The starting design is a 63-residue minibinder whose two helices lie against a largely helical face of the Death-on-curing protein from Photorhabdus.

Target sequence: MIFHVSLDEICYIREELVDRYGGLHGVVDTGRVDAVLYRIQALCEYEALTDLFEIASYYLVAIARGHVFADGNKRTALTAALFFLKKNGVIVQRAPELVELTVLAATGDDVRANIAKCFFQNRINNRRL

Starting binder: LRRRRRRRDDDEEDEEELEEVARLFRRIFRRLLRENGEEIDEEELELQSRASAEIFLAGRGRW

This is the structural model for those sequences.
Amino acid sequence: MIFHVSLDEICYIREELVDRYGGLHGVVDTGRVDAVLYRIQALCEYEALTDLFEIASYYLVAIARGHVFADGNKRTALTAALFFLKKNGVIVQRAPELVELTVLAATGDDVRANIAKCFFQNRINNRRL
Amino acid sequence: LRRRRRRRDDDEEDEEELEEVARLFRRIFRRLLRENGEEIDEEELELQSRASAEIFLAGRGRW
């Protein structure tokens, strides 16, 4: 069973990161967040997407590129993807390449597959799970 | 004996900043995991929080 990130969780992540790193606090267009979540969940349900690292990369790209918030899209995108992986039993560490990949995703570059690969390559194997 | 600043002082300041950011991520992830009714493994939470903080600090100036 795949545990997805909710609207409320994404909005909370964004608010905390804007408070810490600065940025415009603005009205959140929850319709755009819902559209992102619906699209990702539809991929899982109707196109049999089950690879956690592919799914996490869709979270990152959709939030970073999608102009979902007035500010903090890159920071929120990365954190939401990492939290998605954590909810599903995966921790990613020592992946500084994610910085440039997130910036590239936000500019519309086609880097989703590179992001998924980076998540996979820097995962921590947890035998207790 | 040299009187130049040592790189070690810079490393200590970087570690303090990493701890500050890690506390932020620990607060975020702990809250979200608790709201999901998750049993919290403190060792994994600390690892996730520090790993997230390291990535974010590497990207300072890019966000």

Binder helix 1 sets L32 among target E9, Y12, I13 and F83, while its E20 and R27 pair with target R20 and E16. Helix 2 places I55 against target A95 and L98, and F56 against target L17, Y21 and R75. The terminal W63 lies among target K74, R75, L78, V99 and T102.

All structures and binding effects here are predicted, not measured. Each mutant is built on and compared with the baseline, the best design so far.

## Mutant 1

The binder is altered by E44D/L47A/I55L, and its predicted grip loosens. The shorter D44 loses the salt bridge to target K86 and the hydrogen bond to N126, and A47 no longer reaches target I91. L55 keeps target L98 and trades A95 for L78. The shortened side chains may account for the loss.

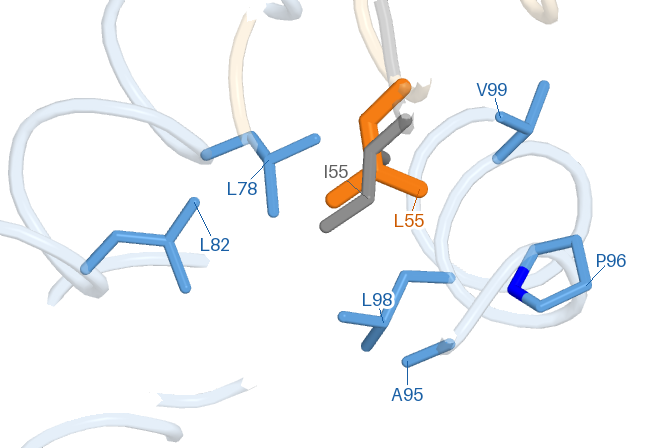
I55L near target L78, A95 and L98, with the old side chain gray, the new one orange and target residues blue. Throughout, dashed lines are the polar contacts of just the one model drawn; a bond that most other predictions lack is treated as absent in the text.

## Mutant 2

Compared with the baseline, F25L/S49A/W63L produces tighter predicted binding and is carried forward. L63 keeps target V99 and T102 and hydrogen-bonds to R75 through its backbone. L25 only grazes target L17 and T79, where phenylalanine rested, and position 49 makes no lasting contact. The new bond may help, but the otherwise reduced packing does not explain the gain.

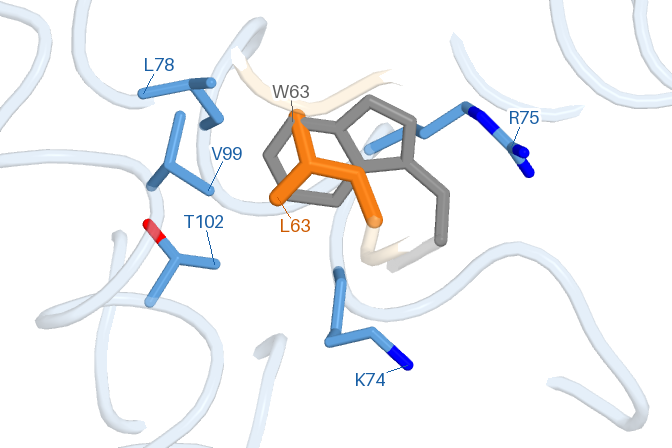
W63L near target R75, V99 and T102.

## Mutant 3

With L24Y/R31W/G59Y installed, the binder is predicted to be far inferior. Y24 adds hydrogen bonds to target E16, W31 stays against target Y12, and Y59 reaches target K74 and V103. Binder R62 loses its salt bridge to target E100, but the contacts, mostly gains, leave so large a decline unexplained.

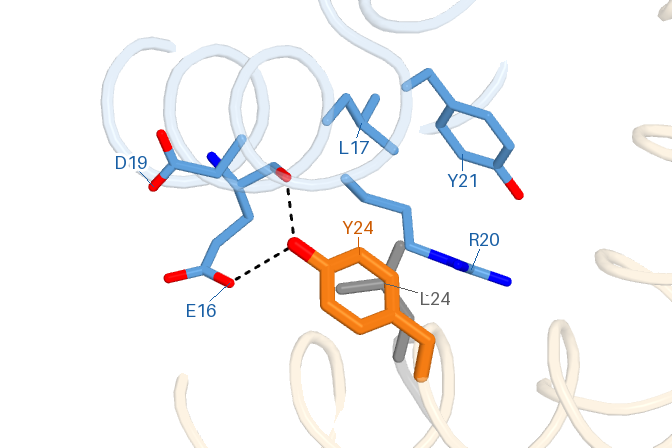
L24Y near target E16 and R20.

## Mutant 4

In the I28V/F56W/L63Y mutant, modelled recognition of the target is much poorer. V28 retains its partners. W56 gains a hydrogen bond to target T79 but leaves L78, while Y63 gives up target V99, T102 and the backbone bond to R75. The larger rings may fit this region poorly together.

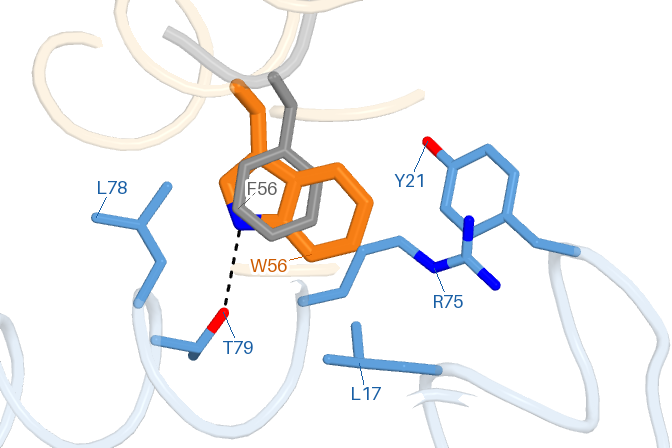
F56W near target R75, L78 and T79.

## Mutant 5

Once E17Y/L32N/E43Y/F56W is introduced, predicted binding becomes much weaker. N32 loses target Y12 and I13, plausibly because an amide ill suits that nonpolar patch. W56 again leaves target L78, and binder E20 loses its bridge to target R20. Y17 merely brushes target Y21, and Y43 finds target L129.

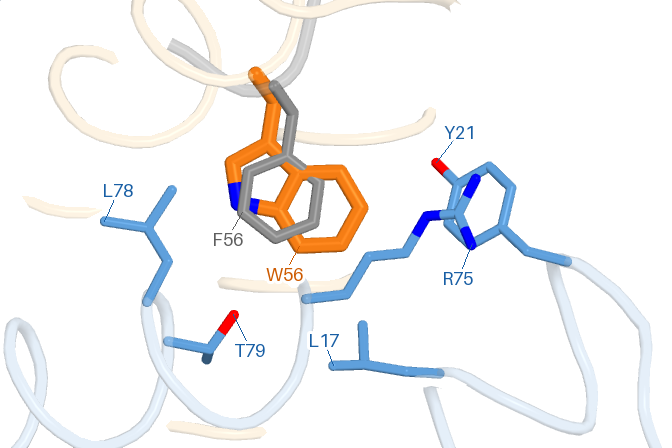
F56W near target L17, Y21 and L78.

## Mutant 6

The binder is altered by L24S/I55S/F56L/R62K, and its computed grip loosens sharply. S24 scarcely reaches target R20, and S55 loses target L98. L56 keeps only target R75, and K62 lacks the bridge to target E100. Stripping nonpolar surface from both helices probably accounts for much of the cost.

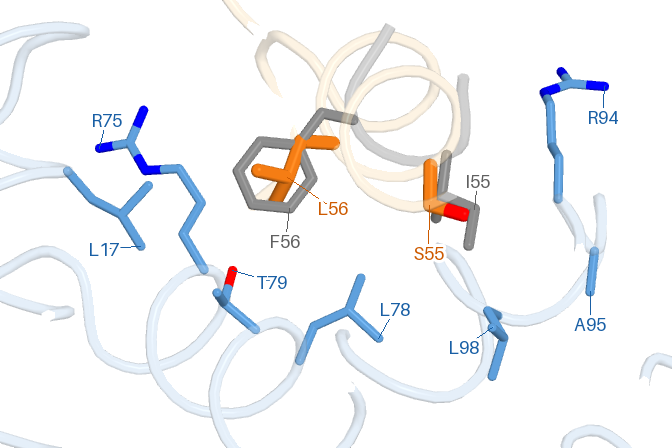
F56L and I55S near target L17, R75, L78 and L98.

## Mutant 7

Relative to the baseline, L33M/S52T/A58D produces tighter modelled binding, and all three replacements are kept. Where alanine made only glancing contact, D58 forms a salt bridge with target R94 and rests on P96. T52, with its extra methyl group, settles against target L82, while M33 eases away from target F83. Charge pairing and closer packing may both contribute.

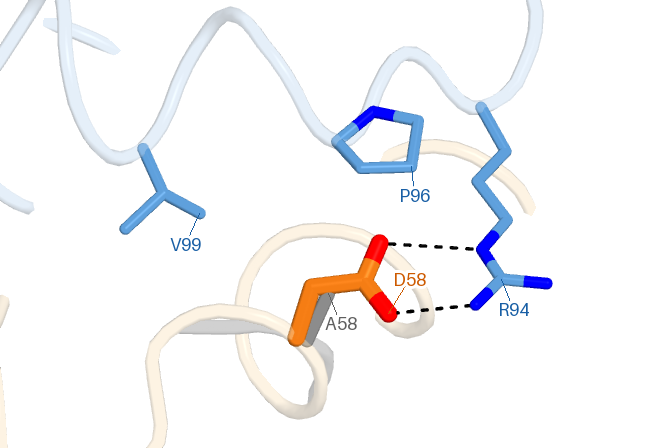
A58D near target R94, P96 and V99.

## Mutant 8

With E20R/D58H/L63R installed, the binder is expected to be markedly inferior. Arginine at binder position 20 turns a salt bridge with target R20 into a meeting of like charges. H58 loses the bridge to target R94, and R63 makes no persistent contact, perhaps repelled by target K74 and R75. These basic patches appear to disfavor the shift toward positive charge.

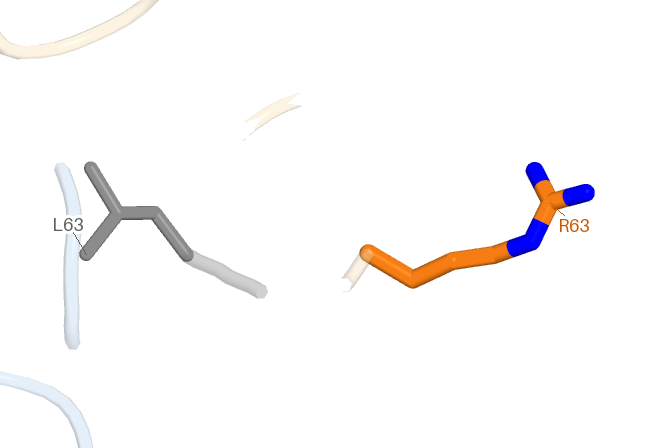
L63R, with the old binder overlaid on the new pose and no target residue close enough to draw.

## Mutant 9

In the Q48L/F56I/D58E/L63W mutant, predicted recognition is essentially intact, and the baseline stays. I56 keeps only target Y21, and E58 loses the bridge to target R94. L48 moves from target I91 and V92 to L82 and K86, W63 adds target K74, and binder E38 pairs with target K86. These gains may offset the losses.

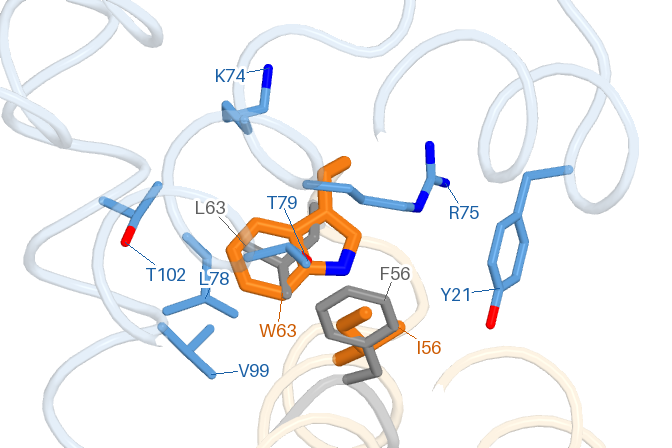
L63W and F56I near target Y21, K74, R75 and V99.

## Mutant 10

Once F29D/N36E/E54R is introduced, computed binding becomes weaker. D29 leaves target T79 and pairs with K86, which loses its bridge to binder E44. E36 pairs with target K87 but sits near the like-charged E9, and R54 remains against target R94. Placing a carboxylate beside target F83 and like charges together may outweigh the new pairs.

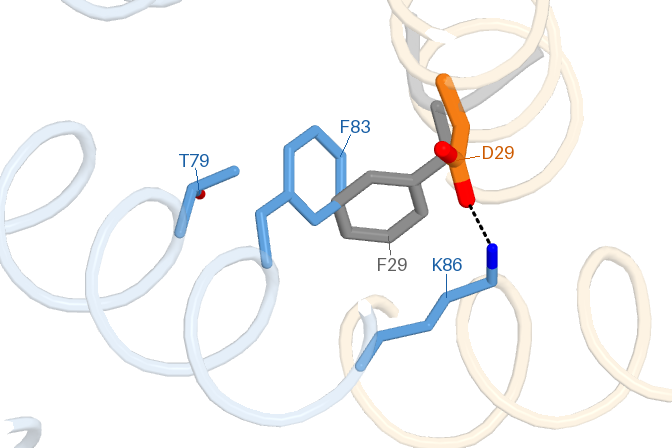
F29D near target T79, F83 and K86.

## Mutant 11

The binder is altered by E17W/Q48L/L63W, and its predicted grip stays about the same, so the baseline is retained. W17 finds no stable partner, L48 again shifts to target L82 and K86, and W63 adds target K74 and L78. Tryptophan keeps the backbone bond to target R75 here, so that bond does not require leucine.

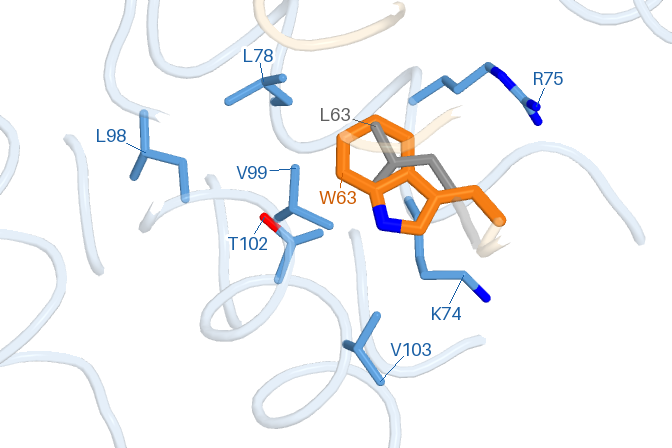
L63W near target K74, R75, L78 and T102.

## Mutant 12

Against the baseline, R31I/T52H/I55A produces looser predicted binding. I31 still meets target Y12, and H52 adds a hydrogen bond to target T79. A55, however, gives up target L78, R94 and L98. A lone methyl group probably leaves this largely nonpolar site underfilled, although the replacement is not tested alone.

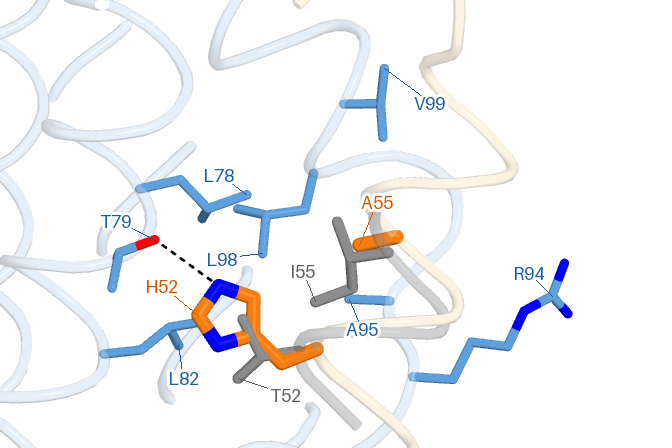
I55A and T52H near target L78, T79, L82 and L98.

## Mutant 13

With F29L/D58P/R62H installed, the modelled binder proves far inferior. L29 loses target T79 and only skims F83. P58 and H62 both disengage, removing the bridges to target R94 and E100. Proline, which lacks a backbone amide hydrogen, may also disturb helix 2.

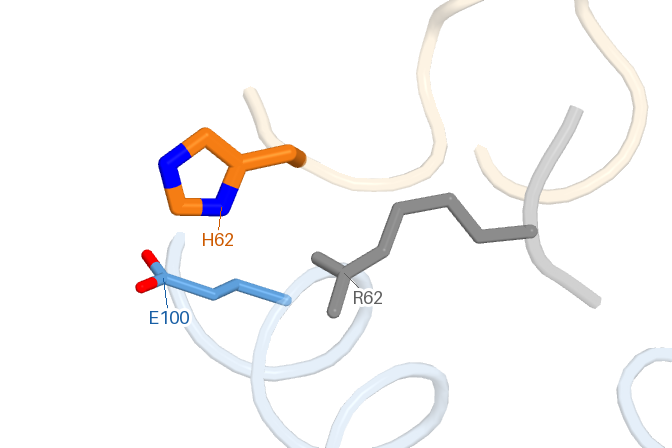
R62H and target E100, with the old binder overlaid on the new pose.

## Mutant 14

In the E17D/F56E/R62I mutant, computed recognition is much poorer. E56 hydrogen-bonds to target T79 but abandons the ring's contacts with L17, Y21, R75 and L78. I62 cannot bridge to target E100, and D17 loses a faint contact with target R20. Putting a charge into the partly nonpolar site at binder position 56 is a likely cost.

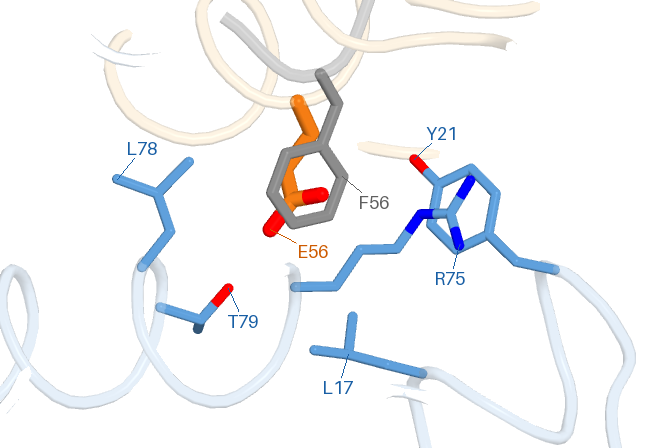
F56E near target L17, Y21, R75 and T79.

## Mutant 15

Once E17H/R27S/E44W/L63I is introduced, predicted binding becomes far weaker. S27 and W44 forfeit the salt bridges to target E16 and K86, respectively. I63 keeps its backbone bond to target R75 but loses V99, while H17 changes little. Lost charge pairs and a less engaged tail plausibly act together.

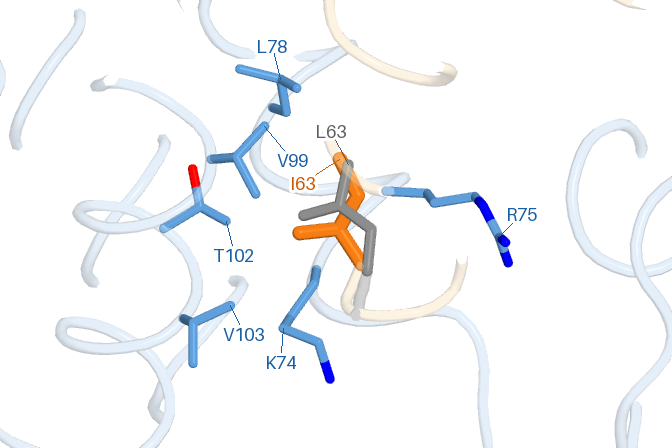
L63I near target K74, R75, V99 and T102.

## Mutant 16

The binder is altered by V21M/L24Y/L32V/R62M, and its modelled grip loosens greatly. The shorter V32 no longer reaches target I13, and M62 exchanges the bridge to target E100 for contact with V103. M21 settles on target Y21, and Y24 again bonds to target E16. Both mutants carrying L24Y fare badly, which casts suspicion on it without isolating its effect.

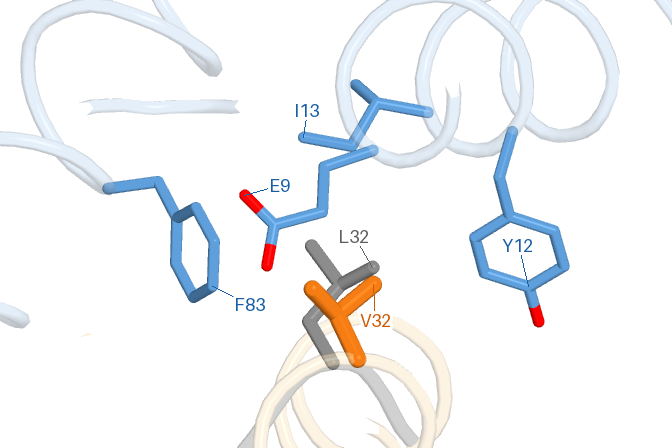
L32V near target E9, Y12, I13 and F83.

## Mutant 17

Compared with the baseline, N36A/D41N/R62Y produces roughly equivalent predicted binding and is not adopted. A36 loses the hydrogen bond to target E9, Y62 loses the bridge to target E100, and position 41 remains unengaged. Neither polar interaction appears essential in this setting.

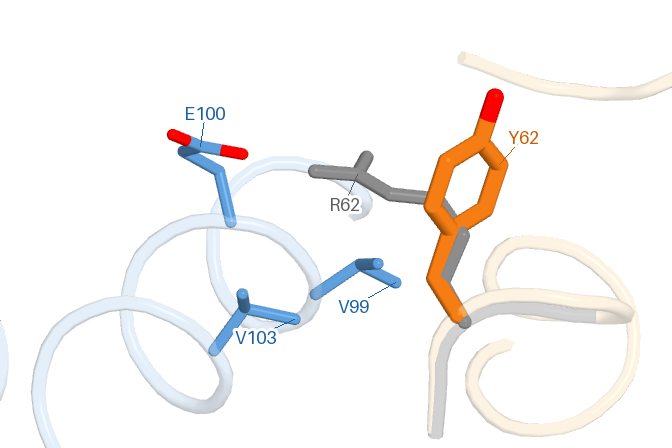
R62Y near target V99, E100 and V103.

## Mutant 18

With V21L/F29Y/E38M/E43R installed, the binder is predicted to be superior and becomes the baseline. L21 rests against target Y21, which valine only grazed, and Y29 preserves the ring contacts with target T79 and F83. M38 lies across target F83, K86 and K87, where glutamate merely brushed K87, and R43 has no lasting contact. Added nonpolar packing is a plausible source of the gain.

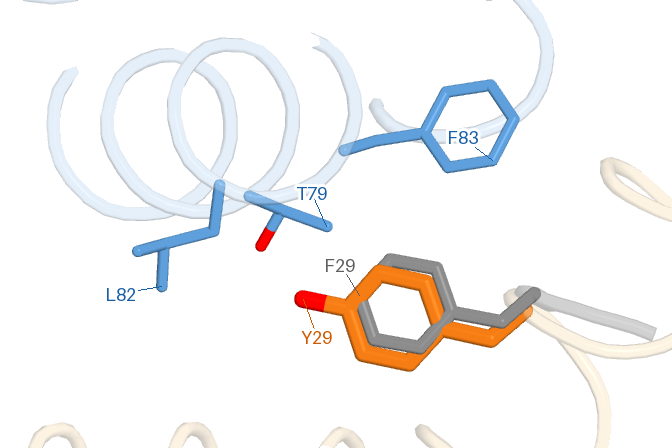
F29Y near target T79, L82 and F83.

## Final design and target preferences

Mutant 18 is the best design overall, with a confidently modelled interface and far better predicted binding than the start. It combines F25L/S49A/W63L, L33M/S52T/A58D and V21L/F29Y/E38M/E43R.

Final binder: LRRRRRRRDDDEEDEEELEELARLLRRIYRRLMRENGMEIDERELELQARATAEIFLDGRGRL

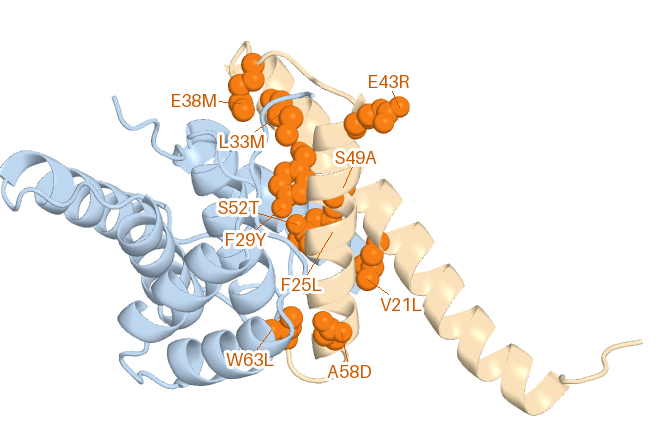
The final complex, with the target pale blue, the binder pale orange and side chains that differ from the start as orange spheres.

Because replacements always come in groups, preferences at single positions are inferences. The predictions favor a broad nonpolar core: binder L32 reaching target I13, an aromatic residue at binder position 29 beside target F83, binder I55 against target L98, and binder F56 across target L17, Y21, R75 and L78. Isoleucine at binder position 56 is tolerated in one combination. Binder L21, M38 and T52 extend this surface, and leucine or tryptophan at position 63 covers target V99 and T102.

Around the core, the predictions favor complementary charges, with binder E20, R27, E44 and D58 facing target R20, E16, K86 and R94, respectively. Binder positions 36 and 62 can give up their polar bonds. The changes to avoid in the binder, as predicted, are small side chains at 32 or 55, acids at 29 or 56, arginine at 20 or 63, and proline at 58. Tyrosine at 24 and tryptophan at 56 also accompany large predicted losses, even when they add hydrogen bonds.